The starting design was a 64-residue minibinder with three helices, two of which lay against the strands of its target, bacterial holo-[acyl-carrier-protein] synthase.

Target sequence: MIGIDIVEIERIASILQRYGDKFLRRVFSEEEIALYKNHKKRVSFLAGRFAVKEAVMKALGRYISWDRIEILGEEKPYANIEGKTGIPLMLSISHTKTLAVAVAIVSDHPLTADTRR

Starting binder: VPSFPSISRPEALAAYLATYLYPGVSPEEVVRAIREAAERRGVEPDEVAELVAEALLRELRRRQ

This is the structural model for those sequences.
């Protein structure tokens, strides 16, 4: 199962300007918020992490509240979903100057991982 | 695994992904996911496919 989502970075900027902490607390856990605080490009980072949450829901085929999908890690994003990290998800994020794109793949046996223990 | 192609078509990306990277993923499902994301944002499907391919390429480099 695969989920793909795209988020305009400027849209996130506008939401942050209008709602600030209300948006952050609605979408992100305290751990996620702590992770991004020191990023120079906080808006782009948030756009990617928001897009990943949407991609994960699509990949799993069910609704999960945004704050119950934690996307952690700086260089290698990984998911803690409803307190569990054992779901075999491949996550990847790409940015242009204007867009964040996220991919989530449920993969018990990816081609390269199937040759591993 | 063949060289990662220049992918500008959702169908080409889907075929490559399902054949070489994640055989458990349906090519039809990949195309649908790309086209739905593109439609929601008013972006060309080829642009979405290119961004997805870039994200997957980053994952492949990380594994090497």
């Amino acid at each position: 199962m695969i989920g793909i989502d795209i988020v305009e970075i400027e849209r996130i900027a506008s939401i942050l300007q209008r709602y600030g902490d209300k948006f952050l607390r609605r979408v992100f856990s305290e751990e996620e918020i702590a992770l991004y605080k020191n990023h120079k490009k906080r808006v782009s980072f948030l756009a990617g992490r928001f897009a990943v949450k949407e991609a994960v829901m699509k990949a799993l085929g069910r609704y999960i509240s945004w704050d119950r999908i934690e996307i952690l890690g700086e260089e290698k994003p990984y998911a803690n979903i409803e307190g569990k990290t054992g779901i075999p998800l491949m996550l990847s994020i790409s940015h242009t100057k204007t867009l964040a794109v996220a991919v989530a793949i449920v993969s018990d046996h990816p081609l390269t991982a199937d040759t591993r223990r | 695994v063949p060289s990662f192609p220049s992918i500008s078509r959702p169908e080409a990306l889907a075929a490559y992904l399902a054949t070489y990277l994640y055989p458990g993923v349906s090519p039809e499902e990949v195309v649908r996911a790309i086209r739905e994301a593109a439609e929601r944002r008013g972006v060309e499907p080829d642009e979405v496919a290119e961004l997805v391919a870039e994200a997957l390429l980053r994952e492949l480099r990380r594994r090497q």

All structures and outcomes here were computed predictions, and none was checked by experiment.

On the binder's second helix, E29, V30, A33 and A37 lined target M1, I2 and I4, while R41 hydrogen-bonded to the backbone of target I6. On its third, V48, L51 and V52 covered target I6, V101, I4 and V103, and A55 made a backbone hydrogen bond to target S92. Binder Y22 reached from a loop onto the patch around target M90 and I105. Each candidate was made from the best design so far, called the working design.

Bearing L21W and V48W, the binder was predicted to bind less strongly. Binder L21 had only grazed target L111, whereas V48 had rested on target I6. The candidate had no reliable placement on the target. Tryptophan may have been too bulky for the valine's site, but either edit could have been responsible.

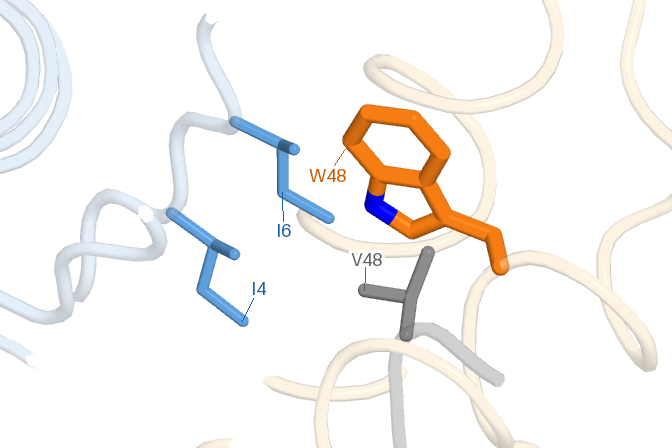
V48W beside target I4 and I6, with the old side chain in gray, the new one in orange and target residues in blue. Dashes in these pictures mark polar contacts in a single prediction; the description keeps to bonds found in a majority of the models.

In predicted binding, the variant with V30W and L51T underperformed the working design. Binder V30 had met target I2, and L51 had met target V101. One hydrophobic side chain grew much larger and the other became smaller and more polar. Either could have spoiled the fit, though no dependable pose emerged to show how.

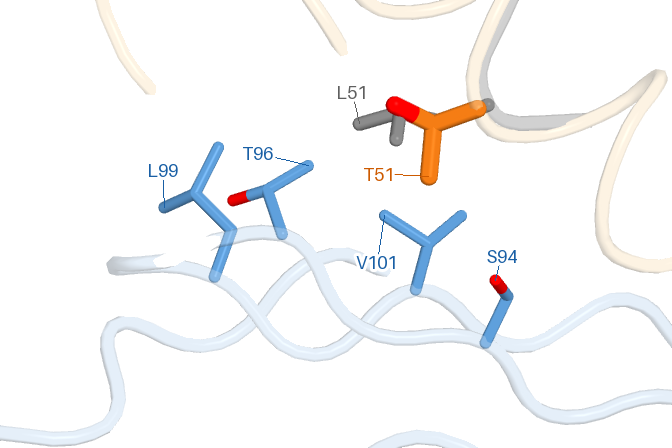
L51T with target S94, T96, L99 and V101.

R9L and E54D were evaluated together, and the predicted effect on binding was unfavorable. Binder position 9 had no lasting target contact before or after, and position 54 still just brushed target S94. Binder L17 even gained contact with target I105, so the contacts did not explain the decline.

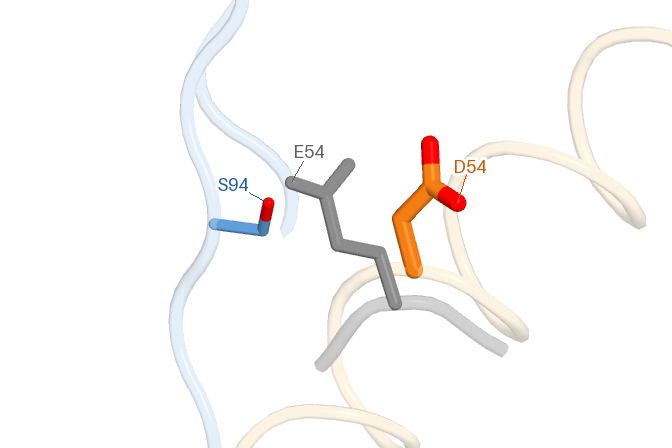
Binder E54D near target S94.

Next came E29Q and R63Q, and predicted affinity was roughly maintained. Binder Q29 sat more lightly on target M1 and I2, Q63 removed a positive charge near target R116, and binder E59 gained a salt bridge to target K76. Gains and losses may have cancelled, and neither edit was kept.

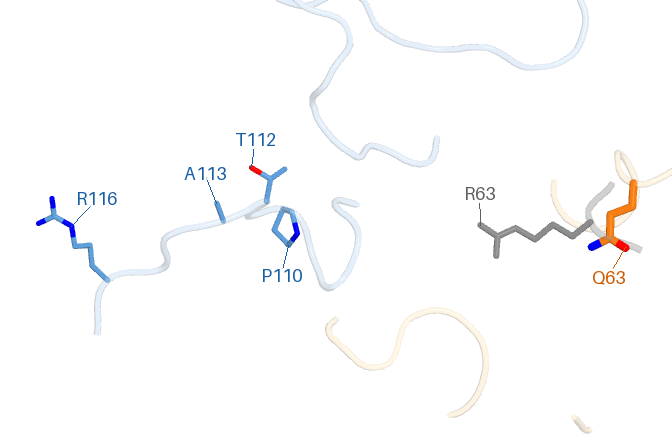
R63Q with target P110, T112, A113 and R116.

The binder with P23Y and A33Y fell far below the working design in predicted binding. Binder P23 had made no stable contact, while A33 had sat against target I4. No trustworthy pose remained. A ring may not have fitted in the alanine's space, or losing proline may have loosened the loop.

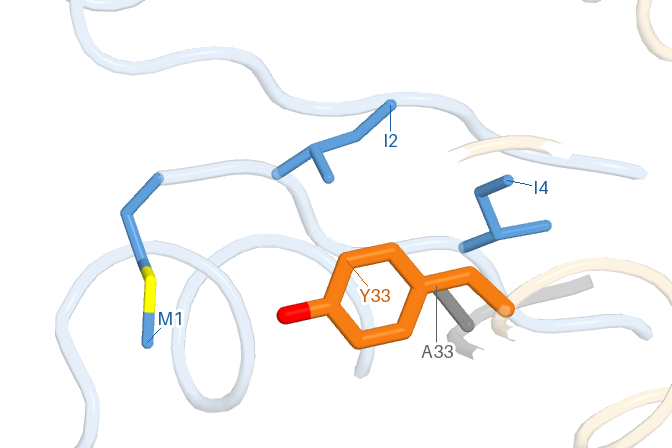
A33Y with target M1, I2 and I4.

Once G24R and R58K were made, the binder was expected to grip the target more tightly. Neither position had held a steady contact before. Now binder R24 formed a salt bridge with target D108, and binder K58 donated a hydrogen bond to the backbone of target I93. Either link could have helped, and both edits entered the working design.

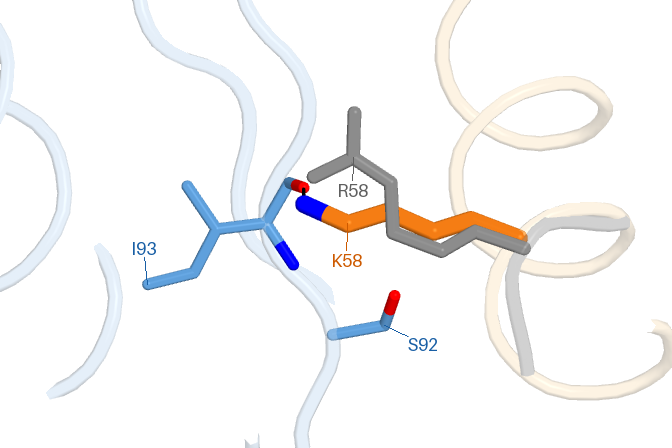
Binder R58K with target S92 and I93.

With V30I and I34L, the binder was modelled as binding less strongly. Binder I30 kept the contact with target I2, and L34 pressed more fully on target I4, but binder K58 lost its hydrogen bond to target I93. Repacking one helix may have disturbed its neighbor.

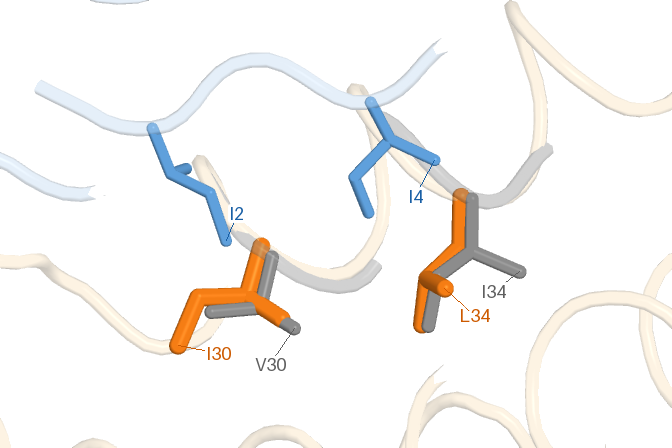
V30I and I34L with target I2 and I4.

The Y16A variant far outperformed the working design in predicted binding, and the edit was kept. Neither tyrosine nor alanine at this first-helix position made steady target contact. Elsewhere, binder R41 gained a salt bridge with target D5, and binder E29 lost a hydrogen bond to the backbone of target M1. The benefit was presumably indirect, perhaps because removing the ring let the helices settle differently.

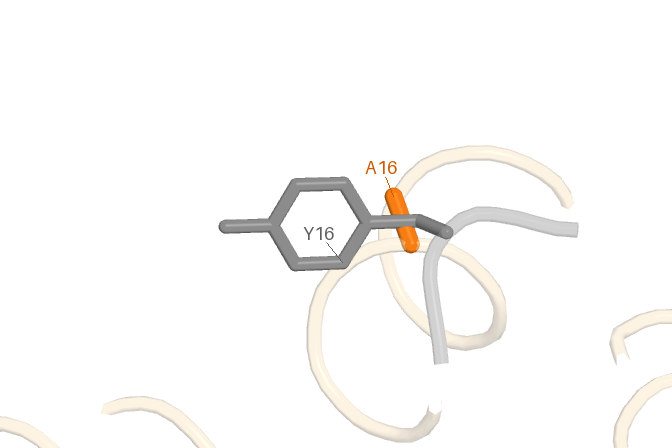
Y16A, with no target residue close enough to be drawn.

When Y22T and V25M were evaluated, the binding prediction was strongly unfavorable. Binder Y22 had spanned target M90, I105 and S107, but threonine reached only I105. Binder M25 added target M1 and I105 to its contact with I2, while binder R24 lost target M1. The longer methionine may have failed to replace the ring's broad coverage, or may itself have crowded the loop.

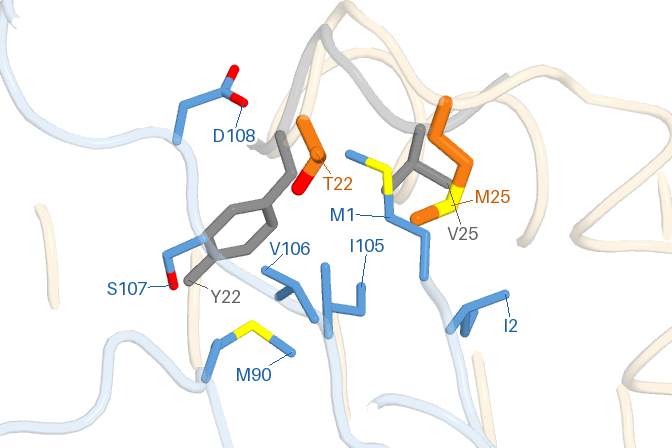
Y22T and V25M with target residues including M1, I2, M90, I105 and S107.

E29D followed alone, and predicted affinity worsened sharply. Both acids only skimmed target M1 and I2, though binder R24 lost its contact with target M1. With the charge unchanged, the cause may have been aspartate's shorter reach or its weaker preference for helices.

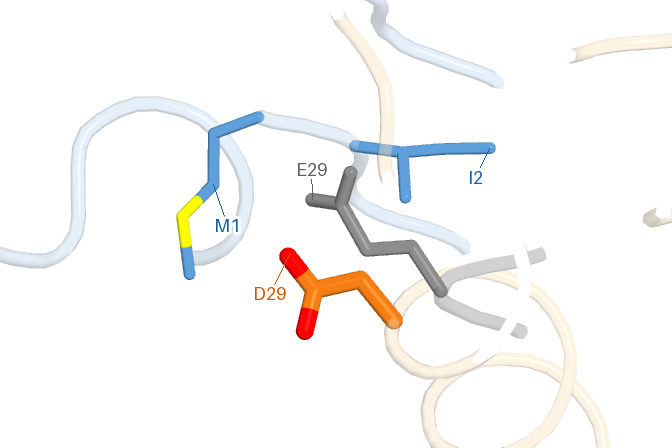
E29D with target M1 and I2.

The binder with V25I and E29Q trailed the working design by a wide margin in predicted binding. The edited positions kept their contacts around target I2, but binder Y22 lost target M90 and binder R24 lost target M1. E29Q had been tolerated in another pairing and background, which hinted, without proof, that the larger I25 shifted the loop.

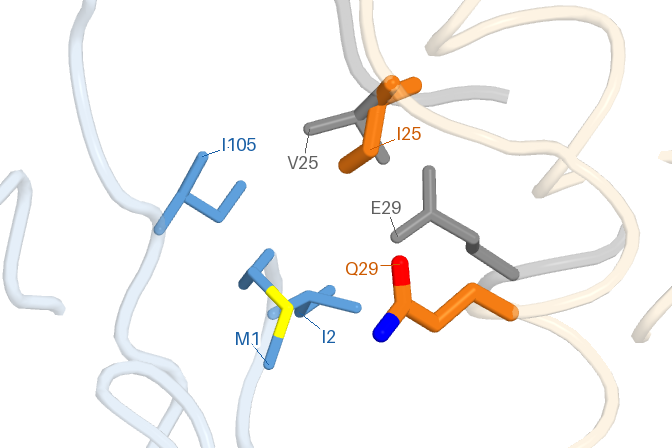
V25I and E29Q with target M1, I2 and I105.

After V30I and E54H, the expected grip was far looser. Binder I30 only brushed target I2 and I4, where valine had sat firmly on I2, and H54 remained marginal at target S94. Binder E59 and R62 lost target M90 and K76, respectively. Both candidates containing V30I had fared poorly, although neither isolated it.

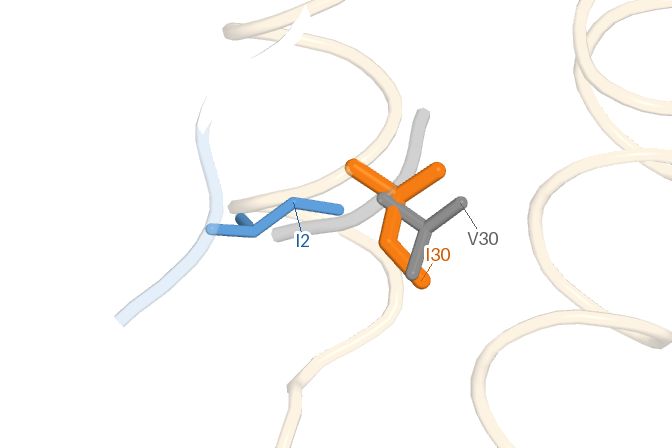
V30I beside target I2.

Carrying V25Q and A55T, the binder was predicted to bind much less strongly. Binder Q25 traded target I2 for M1 and I105, hydrogen-bonding to the M1 backbone. Binder T55 touched target S92, S94 and V103 but lost the backbone hydrogen bond to S92. Binder R24 and E59 also lost target M1 and M90. Threonine's branch may have propped the helix away from the strand.

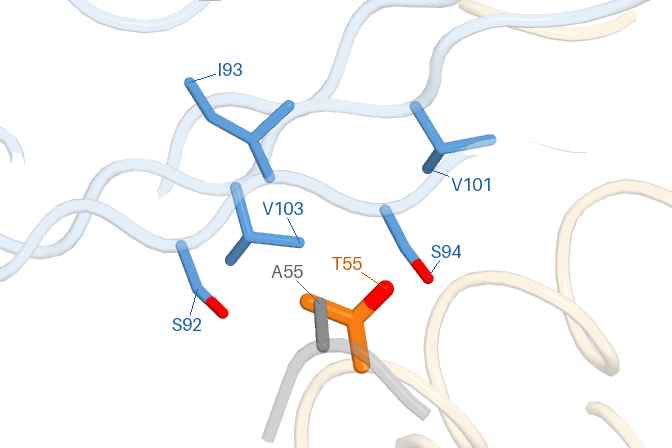
A55T with target S92, I93, S94, V101 and V103.

V30D was assessed alone, and its computed effect on binding was highly unfavorable. Aspartate made only glancing contact with target I2 and I4, and binder V25 also lost its hold on target I2. A charged group was probably a poor substitute for valine on this hydrophobic patch, since burying it means giving up bound water.

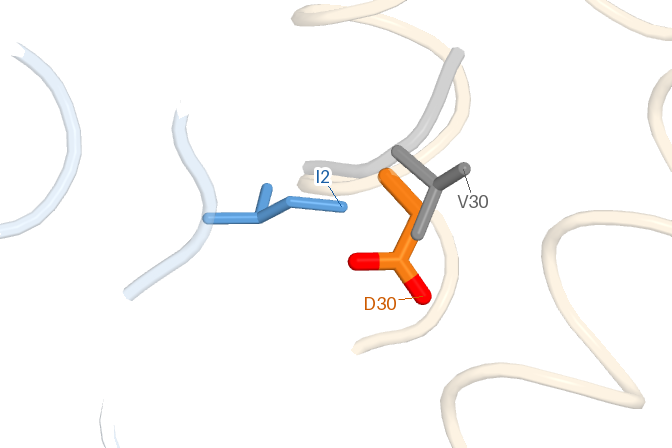
V30D beside target I2.

Next came E50R and V52A, and predicted affinity improved, so both were kept. Binder position 50 had no steady target contact with either charge. Binder V52 had pressed on target I4 and V103, whereas alanine lightly touched these and target S94 and V101. A smaller side chain may have seated the helix better, though the charge reversal could also have contributed.

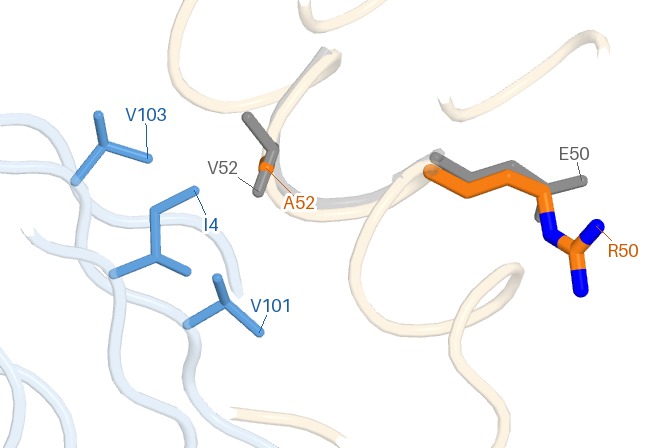
V52A and E50R with target I4, V101 and V103.

The binder with R24G and K58E greatly underperformed the working design in predicted binding. By then binder R24 had no steady contact, and glycine merely grazed target M1. Binder E58 only brushed target S92 and lost the hydrogen bond to target I93, which a carboxylate cannot donate. Binder R40 also lost its salt bridge with target E54. These losses made K58E the likelier cause.

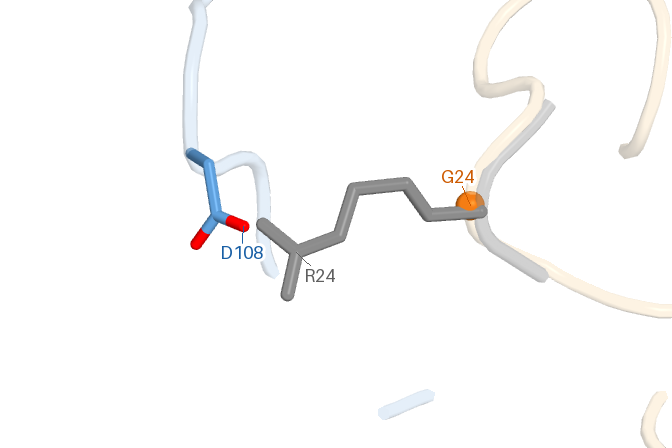
R24G with target D108.

Once A18G and E47W were made, the binder was expected to hold the target far more loosely. Binder G18 lost a faint contact with target I105, while W47 lay on target L99 as glutamate had. Binder L56 gained target M90, but V43 lost target I6, and L51 lost target T96 and its backbone hydrogen bond to target S94. Glycine may have destabilized the first helix, or tryptophan displaced the third.

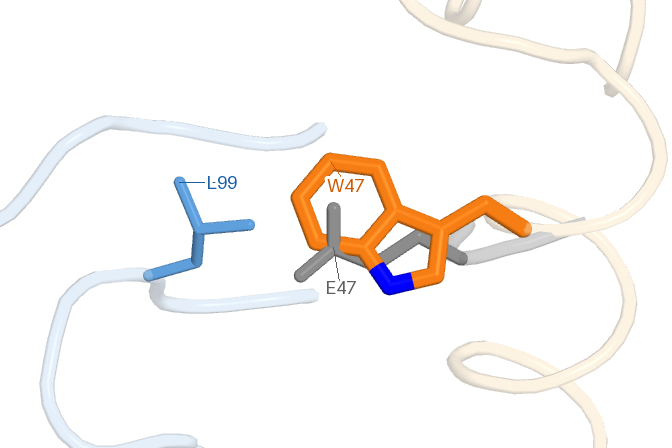
E47W beside target L99.

The best design overall carried Y16A, G24R, E50R, V52A and R58K. It had a confidently modelled interface and was predicted to bind far better than the starting design.

Final binder: VPSFPSISRPEALAAALATYLYPRVSPEEVVRAIREAAERRGVEPDEVARLAAEALLKELRRRQ

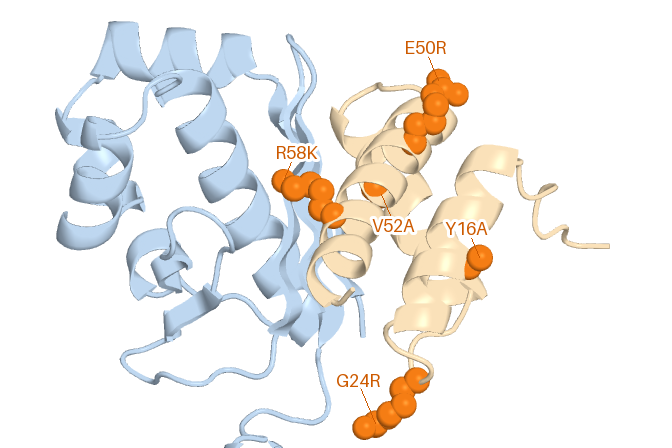
The final complex, with the target in pale blue, the binder in pale orange and side chains that differ from the start as orange spheres.

The predictions favored a close hydrophobic fit over the target's strands: an aromatic Y22 on target M90 and I105, valines 25 and 30 on target I2, V43 and V48 on target I6, and L51 on target T96, L99 and V101. Alanine appeared to suit binder positions 33, 37, 52 and 55, which faced the strands. Away from the interface, alanine at 16 gave the only gain traceable to a single edit.

Around that core, the favored design paired binder R40 with target D5 and E54, binder R41 with target D5, and binder E59 with target K76. Hydrogen bonds involving backbone atoms linked binder R41, L51, A55 and K58 to target I6, S94, S92 and I93, respectively. The predictions argued most directly against aspartate at binder 29 or 30. Less certainly, because the edits came in pairs, they discouraged extra bulk at 25, 30, 33, 47, 48 or 55, threonine at 22 or 51, and a negative charge at 58.